The binder covers a patch of β-strands and loops on large ribosomal subunit protein uL24 from Ureaplasma parvum serovar 3, extending to the lysine-rich C-terminal tail. It is a nanobody (VHH), numbered here sequentially along the chain rather than by an antibody scheme.

Target sequence: MNRIKKGDTVVVISGKNKNKSGVVIQVNPKEQTALVEGVNKIKRHQKKDQTHEQSGIIEKEAPIRLCKLALVDPKGKDKGKATKVKYLLKDNKKVRVARKSGSELDVNKK

Starting nanobody: EVQLVESGGGVVQPGGSLRLSCVASRIILSLDNMAWYRQTPGNQRDWLATIAIGDLTFYADSVKGRFTVSRDNAKNTVYLQMNSLRPEDTALYYCRDLLDDYWGQGTLVTVSS

Predicted complex (target, then binder):
Amino acid sequence: MNRIKKGDTVVVISGKNKNKSGVVIQVNPKEQTALVEGVNKIKRHQKKDQTHEQSGIIEKEAPIRLCKLALVDPKGKDKGKATKVKYLLKDNKKVRVARKSGSELDVNKK
Amino acid sequence: EVQLVESGGGVVQPGGSLRLSCVASRIILSLDNMAWYRQTPGNQRDWLATIAIGDLTFYADSVKGRFTVSRDNAKNTVYLQMNSLRPEDTALYYCRDLLDDYWGQGTLVTVSS
């Protein structure tokens, strides 16, 4: 079971993006990285050429190593703070929970 | 099928305010992460704000302090309150479901005198 999944809220715990938070929009398991919305934005000076309609500065998210990310607790007094994960059995399936609060971190959307 | 419908766009003078709405169908908003983006012609969509599970909110630096994202789960609607609007805020504004990656059609905001 992956510690960090698409749709999780995470906070950066080290590096230049430390303390920035956002929602995971993509996980690359092979590279052990994630894209986090609004975090680790890099600016590129985009020159006009045949493949680019406009020149200028653009921003896009760069991958962040999973080891630099912690899950964010979604409720209680620890809401919005980094949390460690523990795994519990619920209906014969492992679920992720915030260690201190016990909040479930998995979302069942359909 | 999931449907996201934005509304509330229009023409407003610099310094003005608008409130955008995104009505969602076939999504349980309390179990989803919803975001607002905007796009100008010839550019990629830029992230503005997210309202995540637990009502945690996150903002791009360019709009922090001016824009506020919120939601009303009973109406299945996400809002973007935009204050102190500037000409550079002129764009097509989209809402997005971050879990299943659905987009609305967009609502146009024009800030000009």
């Amino acid at each position: 079971m992956n510690r960090i999944k698409k749709g999780d809220t995470v906070v950066v715990i080290s590096g230049k993006n430390k303390n920035k938070s956002g929602v995971v929009i993509q996980v690359n398991p092979k590279e052990q990285t994630a894209l986090v919305e609004g975090v680790n934005k890099i600016k590129r000076h985009q020159k006009k050429d045949q493949t680019h309609e406009q020149s200028g500065i653009i921003e896009k998210e760069a991958p962040i190593r999973l080891c630099k990310l912690a899950l964010v607790d979604p409720k209680g007094k620890d809401k919005g703070k980094a949390t460690k994960v523990k795994y519990l059995l619920k209906d014969n399936k492992k679920v992720r929970v915030a260690r201190k609060s016990g909040s479930e971190l998995d979302v069942n959307k359909k | 099928e999931v449907q996201l419908v934005e509304s509330g766009g229009g023409v407003v003078q610099p310094g003005g305010s608008l409130r955008l709405s995104c009505v969602a169908s076939r999504i349980i908003l309390s179990l989803d992460n919803m975001a607002w983006y905007r796009q100008t012609p010839g550019n990629q969509r830029d992230w503005l704000a997210t309202i995540a599970i637990g009502d945690l909110t996150f903002y791009a630096d360019s709009v922090k302090g001016r824009f506020t994202v919120s939601r009303d789960n009973a109406k299945n609607t996400v809002y973007l309150q935009m204050n102190s609007l500037r000409p550079e805020d002129t764009a097509l504004y989209y809402c997005r479901d971050l879990l299943d990656d659905y987009w609305g059609q967009g609502t146009l905001v024009t800030v000009s005198s």

Every structure and outcome here reflects how a prediction model sees the interface, and none is a laboratory measurement. Each candidate is built from and compared with the parent sequence, meaning the best design so far.

Candidate 1 carries L99D/D100E in CDR3, where Leu99 packs against the target's Lys109 and Asp100 forms a salt bridge with it. The pair is predicted to be severely damaging, and the model cannot place the nanobody reliably. Glutamate keeps the charge at 100, so losing the leucine is the likelier cause, though the two edits cannot be separated here.

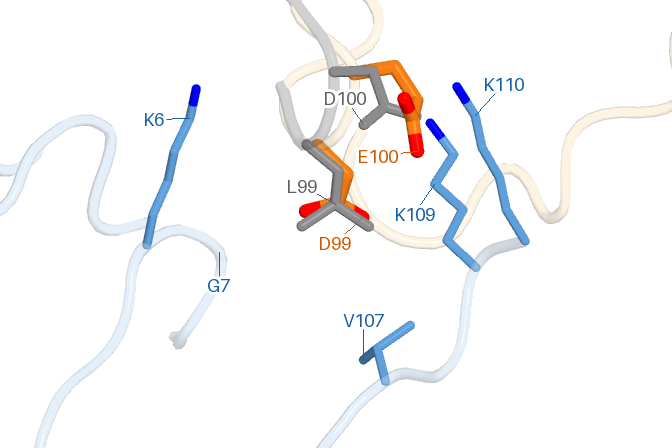
L99D/D100E overlaid on the parent pose near target Val107, Lys109 and Lys110, with old side chains gray, new ones orange and target residues blue. These views use one predicted model apiece and draw its polar contacts as dashes; the description keeps to bonds found in a majority of the models.

Candidate 2 makes L99D alone, removing the same packing against the target's Lys109. Predicted binding is again greatly reduced, with no dependable pose, so this edit is sufficient for the loss. A lysine offers a hydrocarbon stem as well as a charge, and position 99 probably needs to cover that stem, which a short carboxylate does poorly.

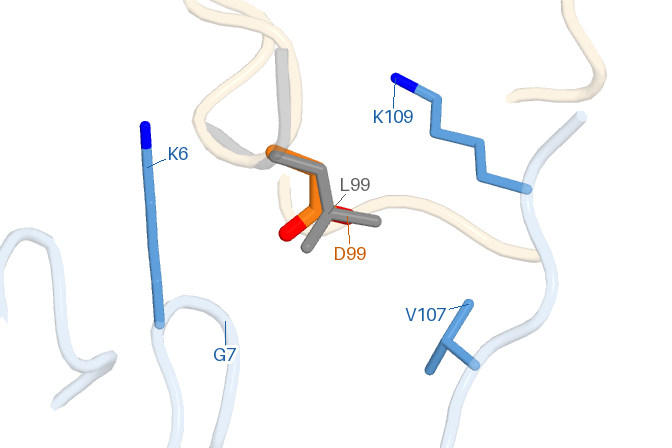
L99D overlaid on the parent pose beside target Val107 and Lys109.

Candidate 3 moves to CDR2 with L56P, replacing a leucine that rests on the target's Lys79 and Gly80. It is a much poorer predicted binder, and its position on the target is uncertain. Proline has less reach and restricts the backbone, either of which could disturb this contact.

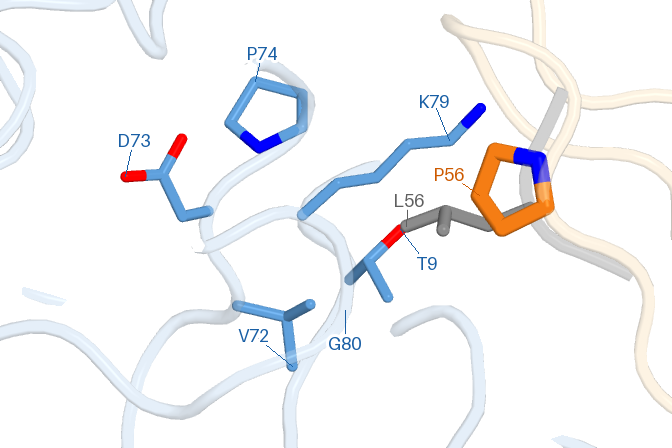
L56P overlaid on the parent pose near target Lys79 and Gly80.

In candidate 4, G54P replaces a CDR2 glycine whose backbone hydrogen-bonds to the target's Lys79. The edit is predicted to impair binding. Pro54 only grazes the target's Pro74, the hydrogen bond is gone, and CDR3 loses both the Leu99 packing and the Asp100 salt bridge to target Lys109. The loop may need a backbone shape that glycine allows and proline does not.

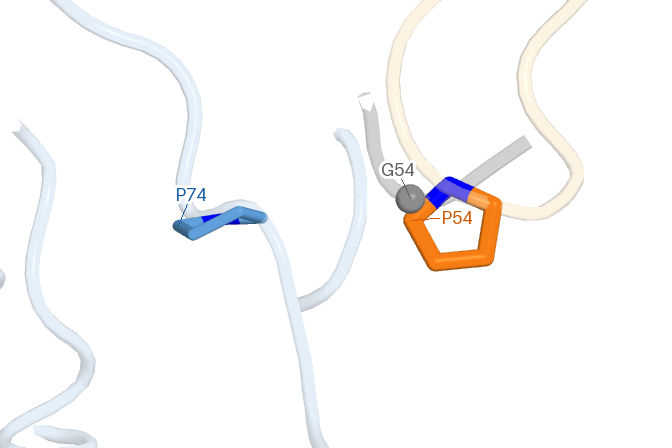
G54P next to target Pro74.

Candidate 5 combines L56H/F58L in CDR2. Leu56 lies against the target's Lys79 and Gly80, while Phe58 covers its Thr9, Ser21 and Gly22. Together the edits are predicted to be highly damaging, and no convincing complex emerges. Histidine is more polar than leucine, and leucine lacks the flat face of phenylalanine, so either could be responsible.

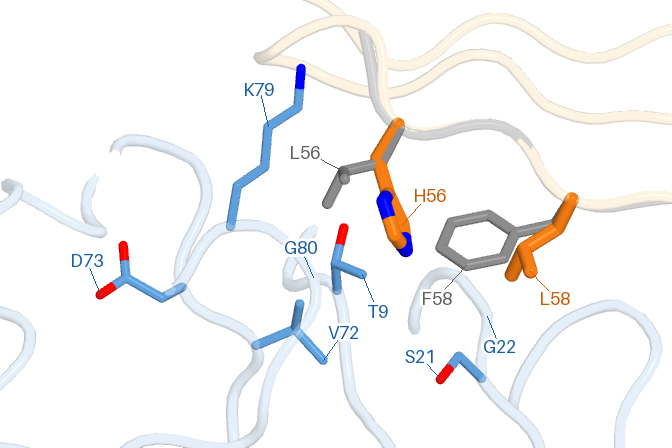
L56H/F58L overlaid on the parent pose near target Thr9, Ser21, Gly22, Lys79 and Gly80.

Candidate 6 introduces R96Y/L98Y in CDR3, where Arg96 just brushes the target's Glu37 and Leu98 packs on its Val23. This is a better predicted binder and becomes the parent sequence. Tyr96 makes no lasting contact, whereas Tyr98 keeps Val23 and both packs against and hydrogen-bonds to Glu37. A ring with a polar tip seems well suited to a spot where a valine adjoins a carboxylate, although the edits arrive together.

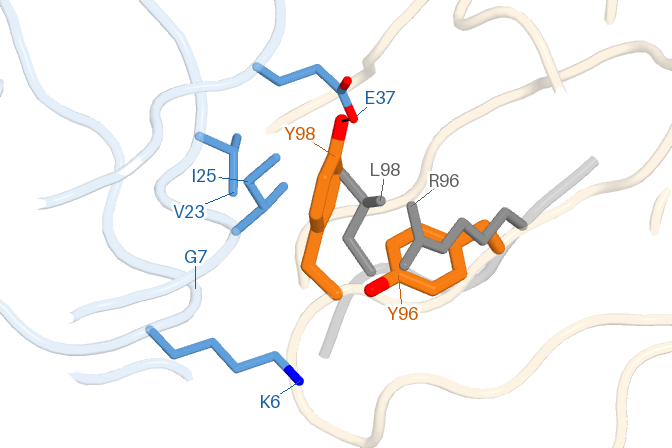
R96Y/L98Y with target Val23, Ile25 and Glu37.

With Y98F, candidate 7 removes only the hydroxyl from the tyrosine that contacts the target's Val23 and Glu37. Predicted binding is sharply reduced, and the model finds no trustworthy arrangement. Since the ring remains, the hydrogen bond to Glu37 is probably important. Leucine gives a pose without that bond in the starting design, so the bond alone may not explain a drop this large.

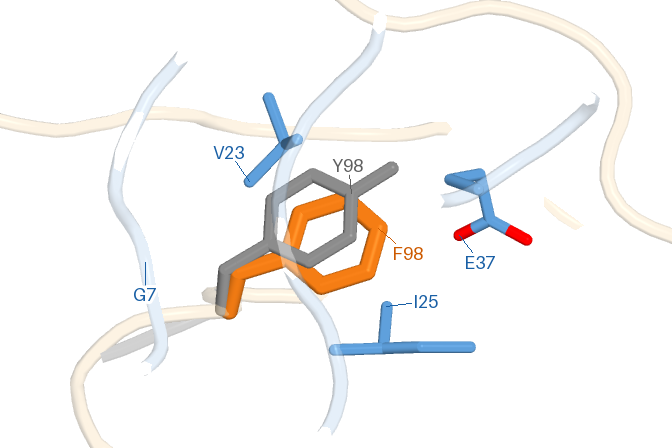
Y98F overlaid on the parent pose beside target Val23, Ile25 and Glu37.

Candidate 8, Y96R/D100N, restores arginine in place of a tyrosine with no stable target contact and neutralizes the aspartate paired with the target's Lys109. The edits are predicted to be tolerated, with essentially no change, and the parent sequence stays. Arg96 skims target Glu37, Asn100 has no persistent partner, and Leu99 gains packing on target Asn108. The salt bridge therefore looks dispensable, and Tyr98 is the more likely source of the gain in candidate 6.

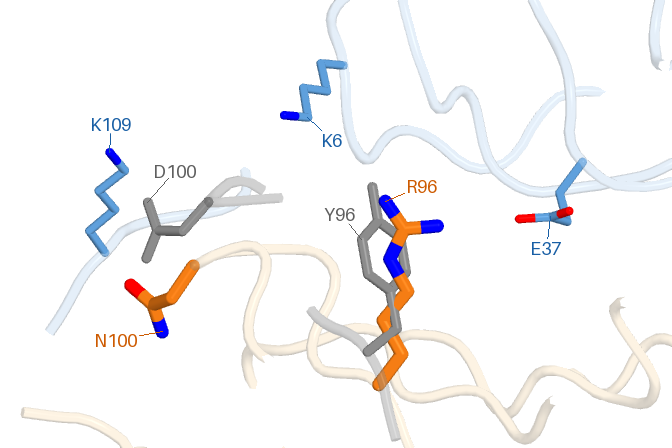
Y96R/D100N with target Lys6, Glu37 and Lys109.

Candidate 9 is Y98N/D100I, replacing the tyrosine on the target's Val23 and Glu37 and the aspartate bridging to its Lys109. The combination is predicted to impair binding severely, leaving the docking unresolved. Asparagine can hydrogen-bond but lacks tyrosine's reach and packing surface. That makes position 98 the main suspect, without clearing Ile100.

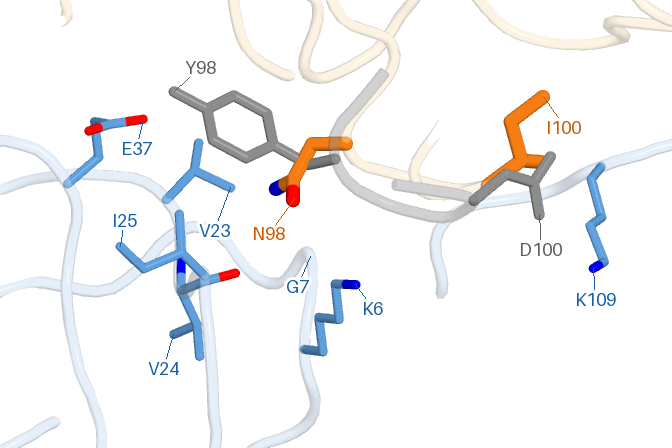
Y98N/D100I overlaid on the parent pose near target Val23, Glu37 and Lys109.

Candidate 10 joins I53W/L99D. In the parent sequence, Ile53 of CDR2 packs on the target's Pro74 and Val107, and Leu99 on its Val107 and Lys109. The result is a far poorer predicted binder with no settled placement. Because L99D is already damaging by itself in candidate 2, this says little about tryptophan at 53.

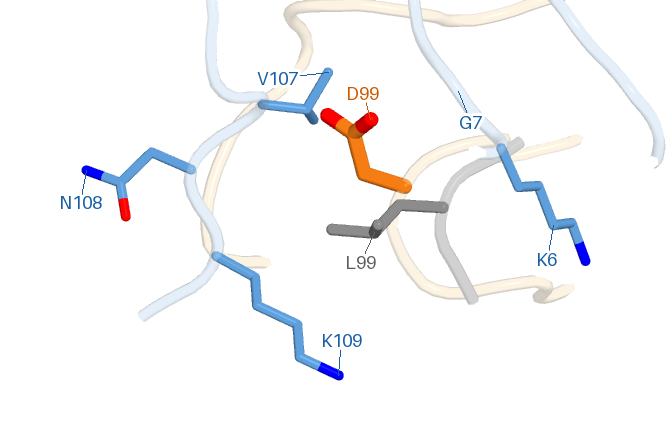
The L99D edit overlaid on the parent pose near target Val107, Asn108 and Lys109.

In candidate 11, G54S/L99G adds a side chain to the glycine bonded to the target's Lys79 and removes the one lying on its Val107 and Lys109. Predicted binding is heavily reduced, and the pose is unreliable. Glycine cannot supply the nonpolar cover that position 99 seems to need, and serine may strain CDR2, but their shares of the loss are unknown.

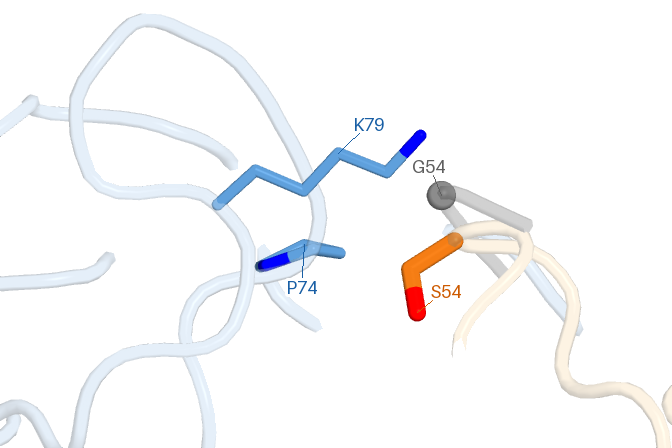
The G54S edit with target Pro74 and Lys79.

Candidate 12 pairs a CDR1 edit with a CDR3 edit, L29D/D100Y. Leu29 has no consistent target contact, and Asp100 makes the salt bridge to the target's Lys109. The pair is predicted to be advantageous and is carried forward in the new parent sequence. Asp29 lightly touches target Asn108, and Tyr100 packs on target Lys110. Elsewhere, the nanobody's Asn33 gains target Val107 and its Ile53 gains target Leu105. Broader packing along the tail plausibly outweighs the lost salt bridge, but neither edit is tested alone.

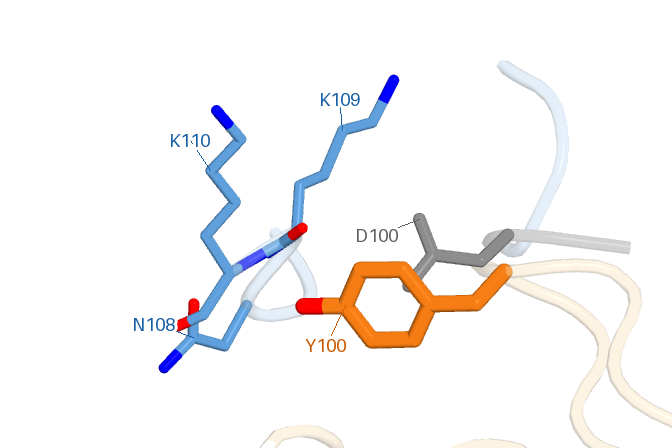
The D100Y edit with target Asn108, Lys109 and Lys110.

Candidate 13 has Y98P/D101E in CDR3, where Tyr98 engages the target's Val23 and Glu37 and Asp101 forms a salt bridge with its Lys6. These edits are predicted to be very damaging. Glu101 keeps the bridge, but Pro98 makes only glancing contact with target Lys6 and Ile25. The nanobody's Thr50 picks up a hydrogen bond to Glu37, while its Asn33 loses Val107. With the bridge intact, the missing tyrosine is the more plausible cause.

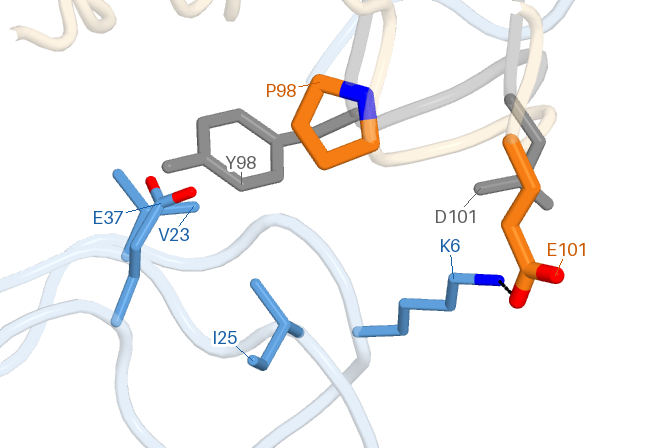
Y98P/D101E with target Lys6, Val23, Ile25 and Glu37.

Candidate 14 applies Y98F to the current parent sequence, whose Tyr98 still packs on the target's Val23 and hydrogen-bonds to its Glu37. Once more, predicted binding is greatly reduced and no pose can be trusted. The extra tail contacts apparently cannot make up for the hydroxyl.

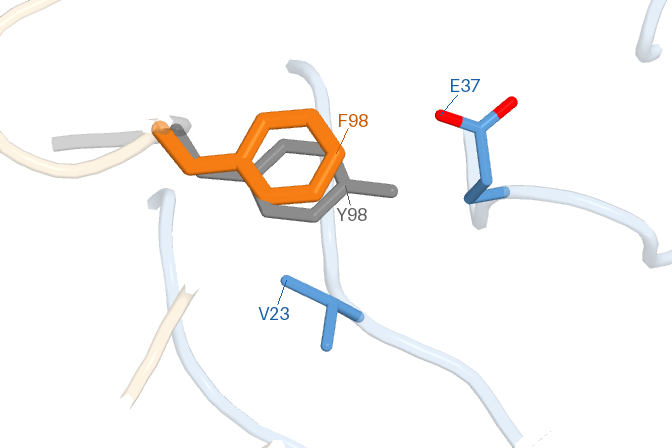
Y98F overlaid on the parent pose beside target Val23 and Glu37.

Candidate 15 makes D55N/F58Y in CDR2. Asp55 has only marginal contact with the target's Lys79, and Phe58 lies across its Thr9, Ser21 and Gly22. Conservative as they look, the edits are predicted to impair binding badly, and the model does not settle on a complex. The added hydroxyl might crowd the strand surface, or the lost charge might matter near Lys79; the contacts do not decide it.

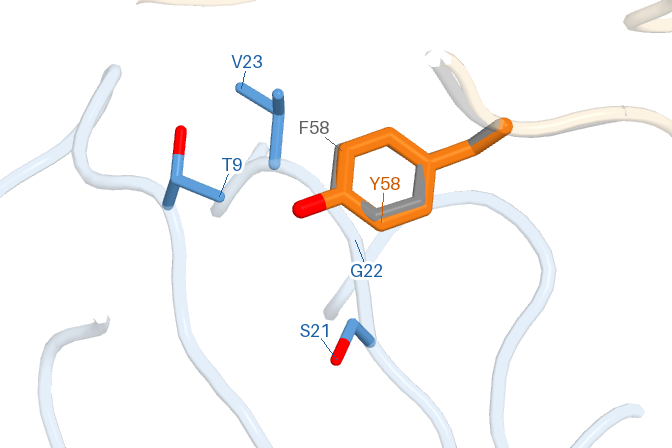
The F58Y edit overlaid on the parent pose over target Thr9, Ser21 and Gly22.

In candidate 16, I53E swaps out the isoleucine packed on the target's Pro74 and Leu105. This single edit gives a much poorer predicted binder, without a credible pose. A carboxylate is probably costly to bury against these nonpolar residues, and the target's nearby Glu104 may repel it.

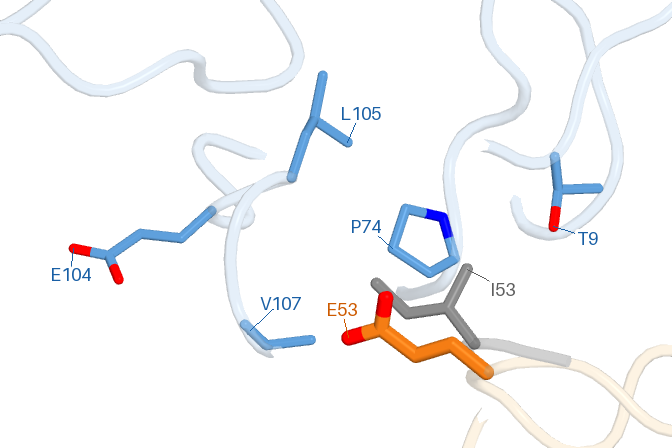
I53E overlaid on the parent pose near target Pro74, Glu104, Leu105 and Val107.

Candidate 17 is L31G, removing a CDR1 side chain that has no regular contact with the target. The edit is predicted to improve binding greatly, and this becomes the parent sequence. Gly31 forms a backbone-to-backbone hydrogen bond with the target's Asn108, and neighboring Asp32 now packs on and hydrogen-bonds to that residue too. The nanobody's Leu99 gains packing on target Lys109, while its Asn33 loses target Val107. Glycine's small size and flexibility probably let CDR1 settle against the tail, so a position can matter even when its side chain touches nothing.

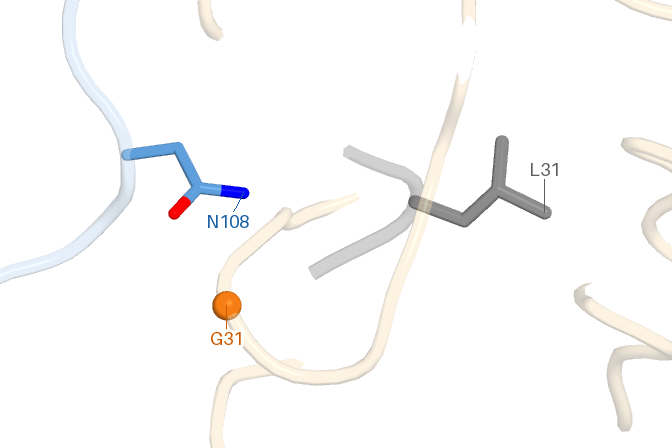
L31G beside target Asn108, with the earlier nanobody overlaid on the new pose.

Candidate 18 makes D32N, neutralizing the aspartate that packs on and hydrogen-bonds to the target's Asn108. Predicted binding is reduced. Asn32 merely brushes target Val107, and the nanobody also loses the hydrogen bond from Asp29 to Asn108 and the packing of Ile53 on Val107 and Leu99 on Lys110. The two side chains are similar in size, so the carboxylate's charge or its ability to accept hydrogen bonds likely helps hold the tail in place.

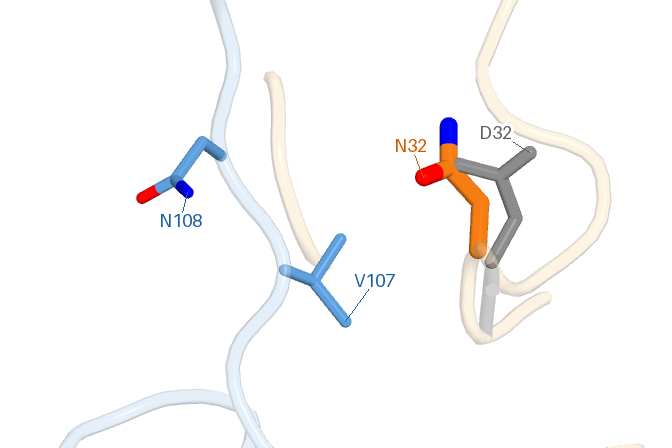
D32N with target Val107 and Asn108.

The best design overall is candidate 17, which carries L29D/L31G/R96Y/L98Y/D100Y. It is a far better predicted binder than the starting nanobody, and its interface is modelled with confidence.

Final nanobody: EVQLVESGGGVVQPGGSLRLSCVASRIIDSGDNMAWYRQTPGNQRDWLATIAIGDLTFYADSVKGRFTVSRDNAKNTVYLQMNSLRPEDTALYYCYDYLYDYWGQGTLVTVSS

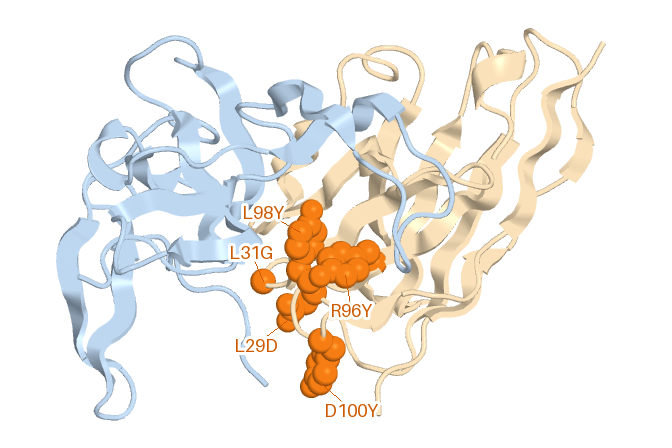
The whole final complex, with the target pale blue, the nanobody pale orange and side chains that differ from the start as orange spheres.

On the target's strand surface, the predictions favor tyrosine at nanobody position 98, with its ring on Val23 and Ile25 and its hydroxyl at Glu37. The framework's Tyr37 and Trp47 also engage target Glu37, and the nanobody's Asn33 bonds to the backbone of target Gly7, though none of the three is varied. In CDR2, the favored set is a nonpolar Ile53 against target Pro74, Leu105 and Val107, with Gly54 and Leu56 at target Lys79. Phe58 covers target Thr9, Ser21 and Gly22, but is only ever changed alongside another edit.

At the target's tail, the predictions favor hydrogen bonds to Asn108 from a CDR1 carrying Asp29, Gly31 and Asp32, with Leu99 and Tyr100 of CDR3 packed along Lys109 and Lys110. The nanobody's Asp101 pairs with target Lys6, while position 96 appears permissive. The predictions disfavor acids at 53 or 99, proline at 54 or 56, and removing either the hydroxyl at 98 or the charge at 32. Despite the target's many lysines, negative charge is favored only in particular places, and should not displace the side chains that pack against them.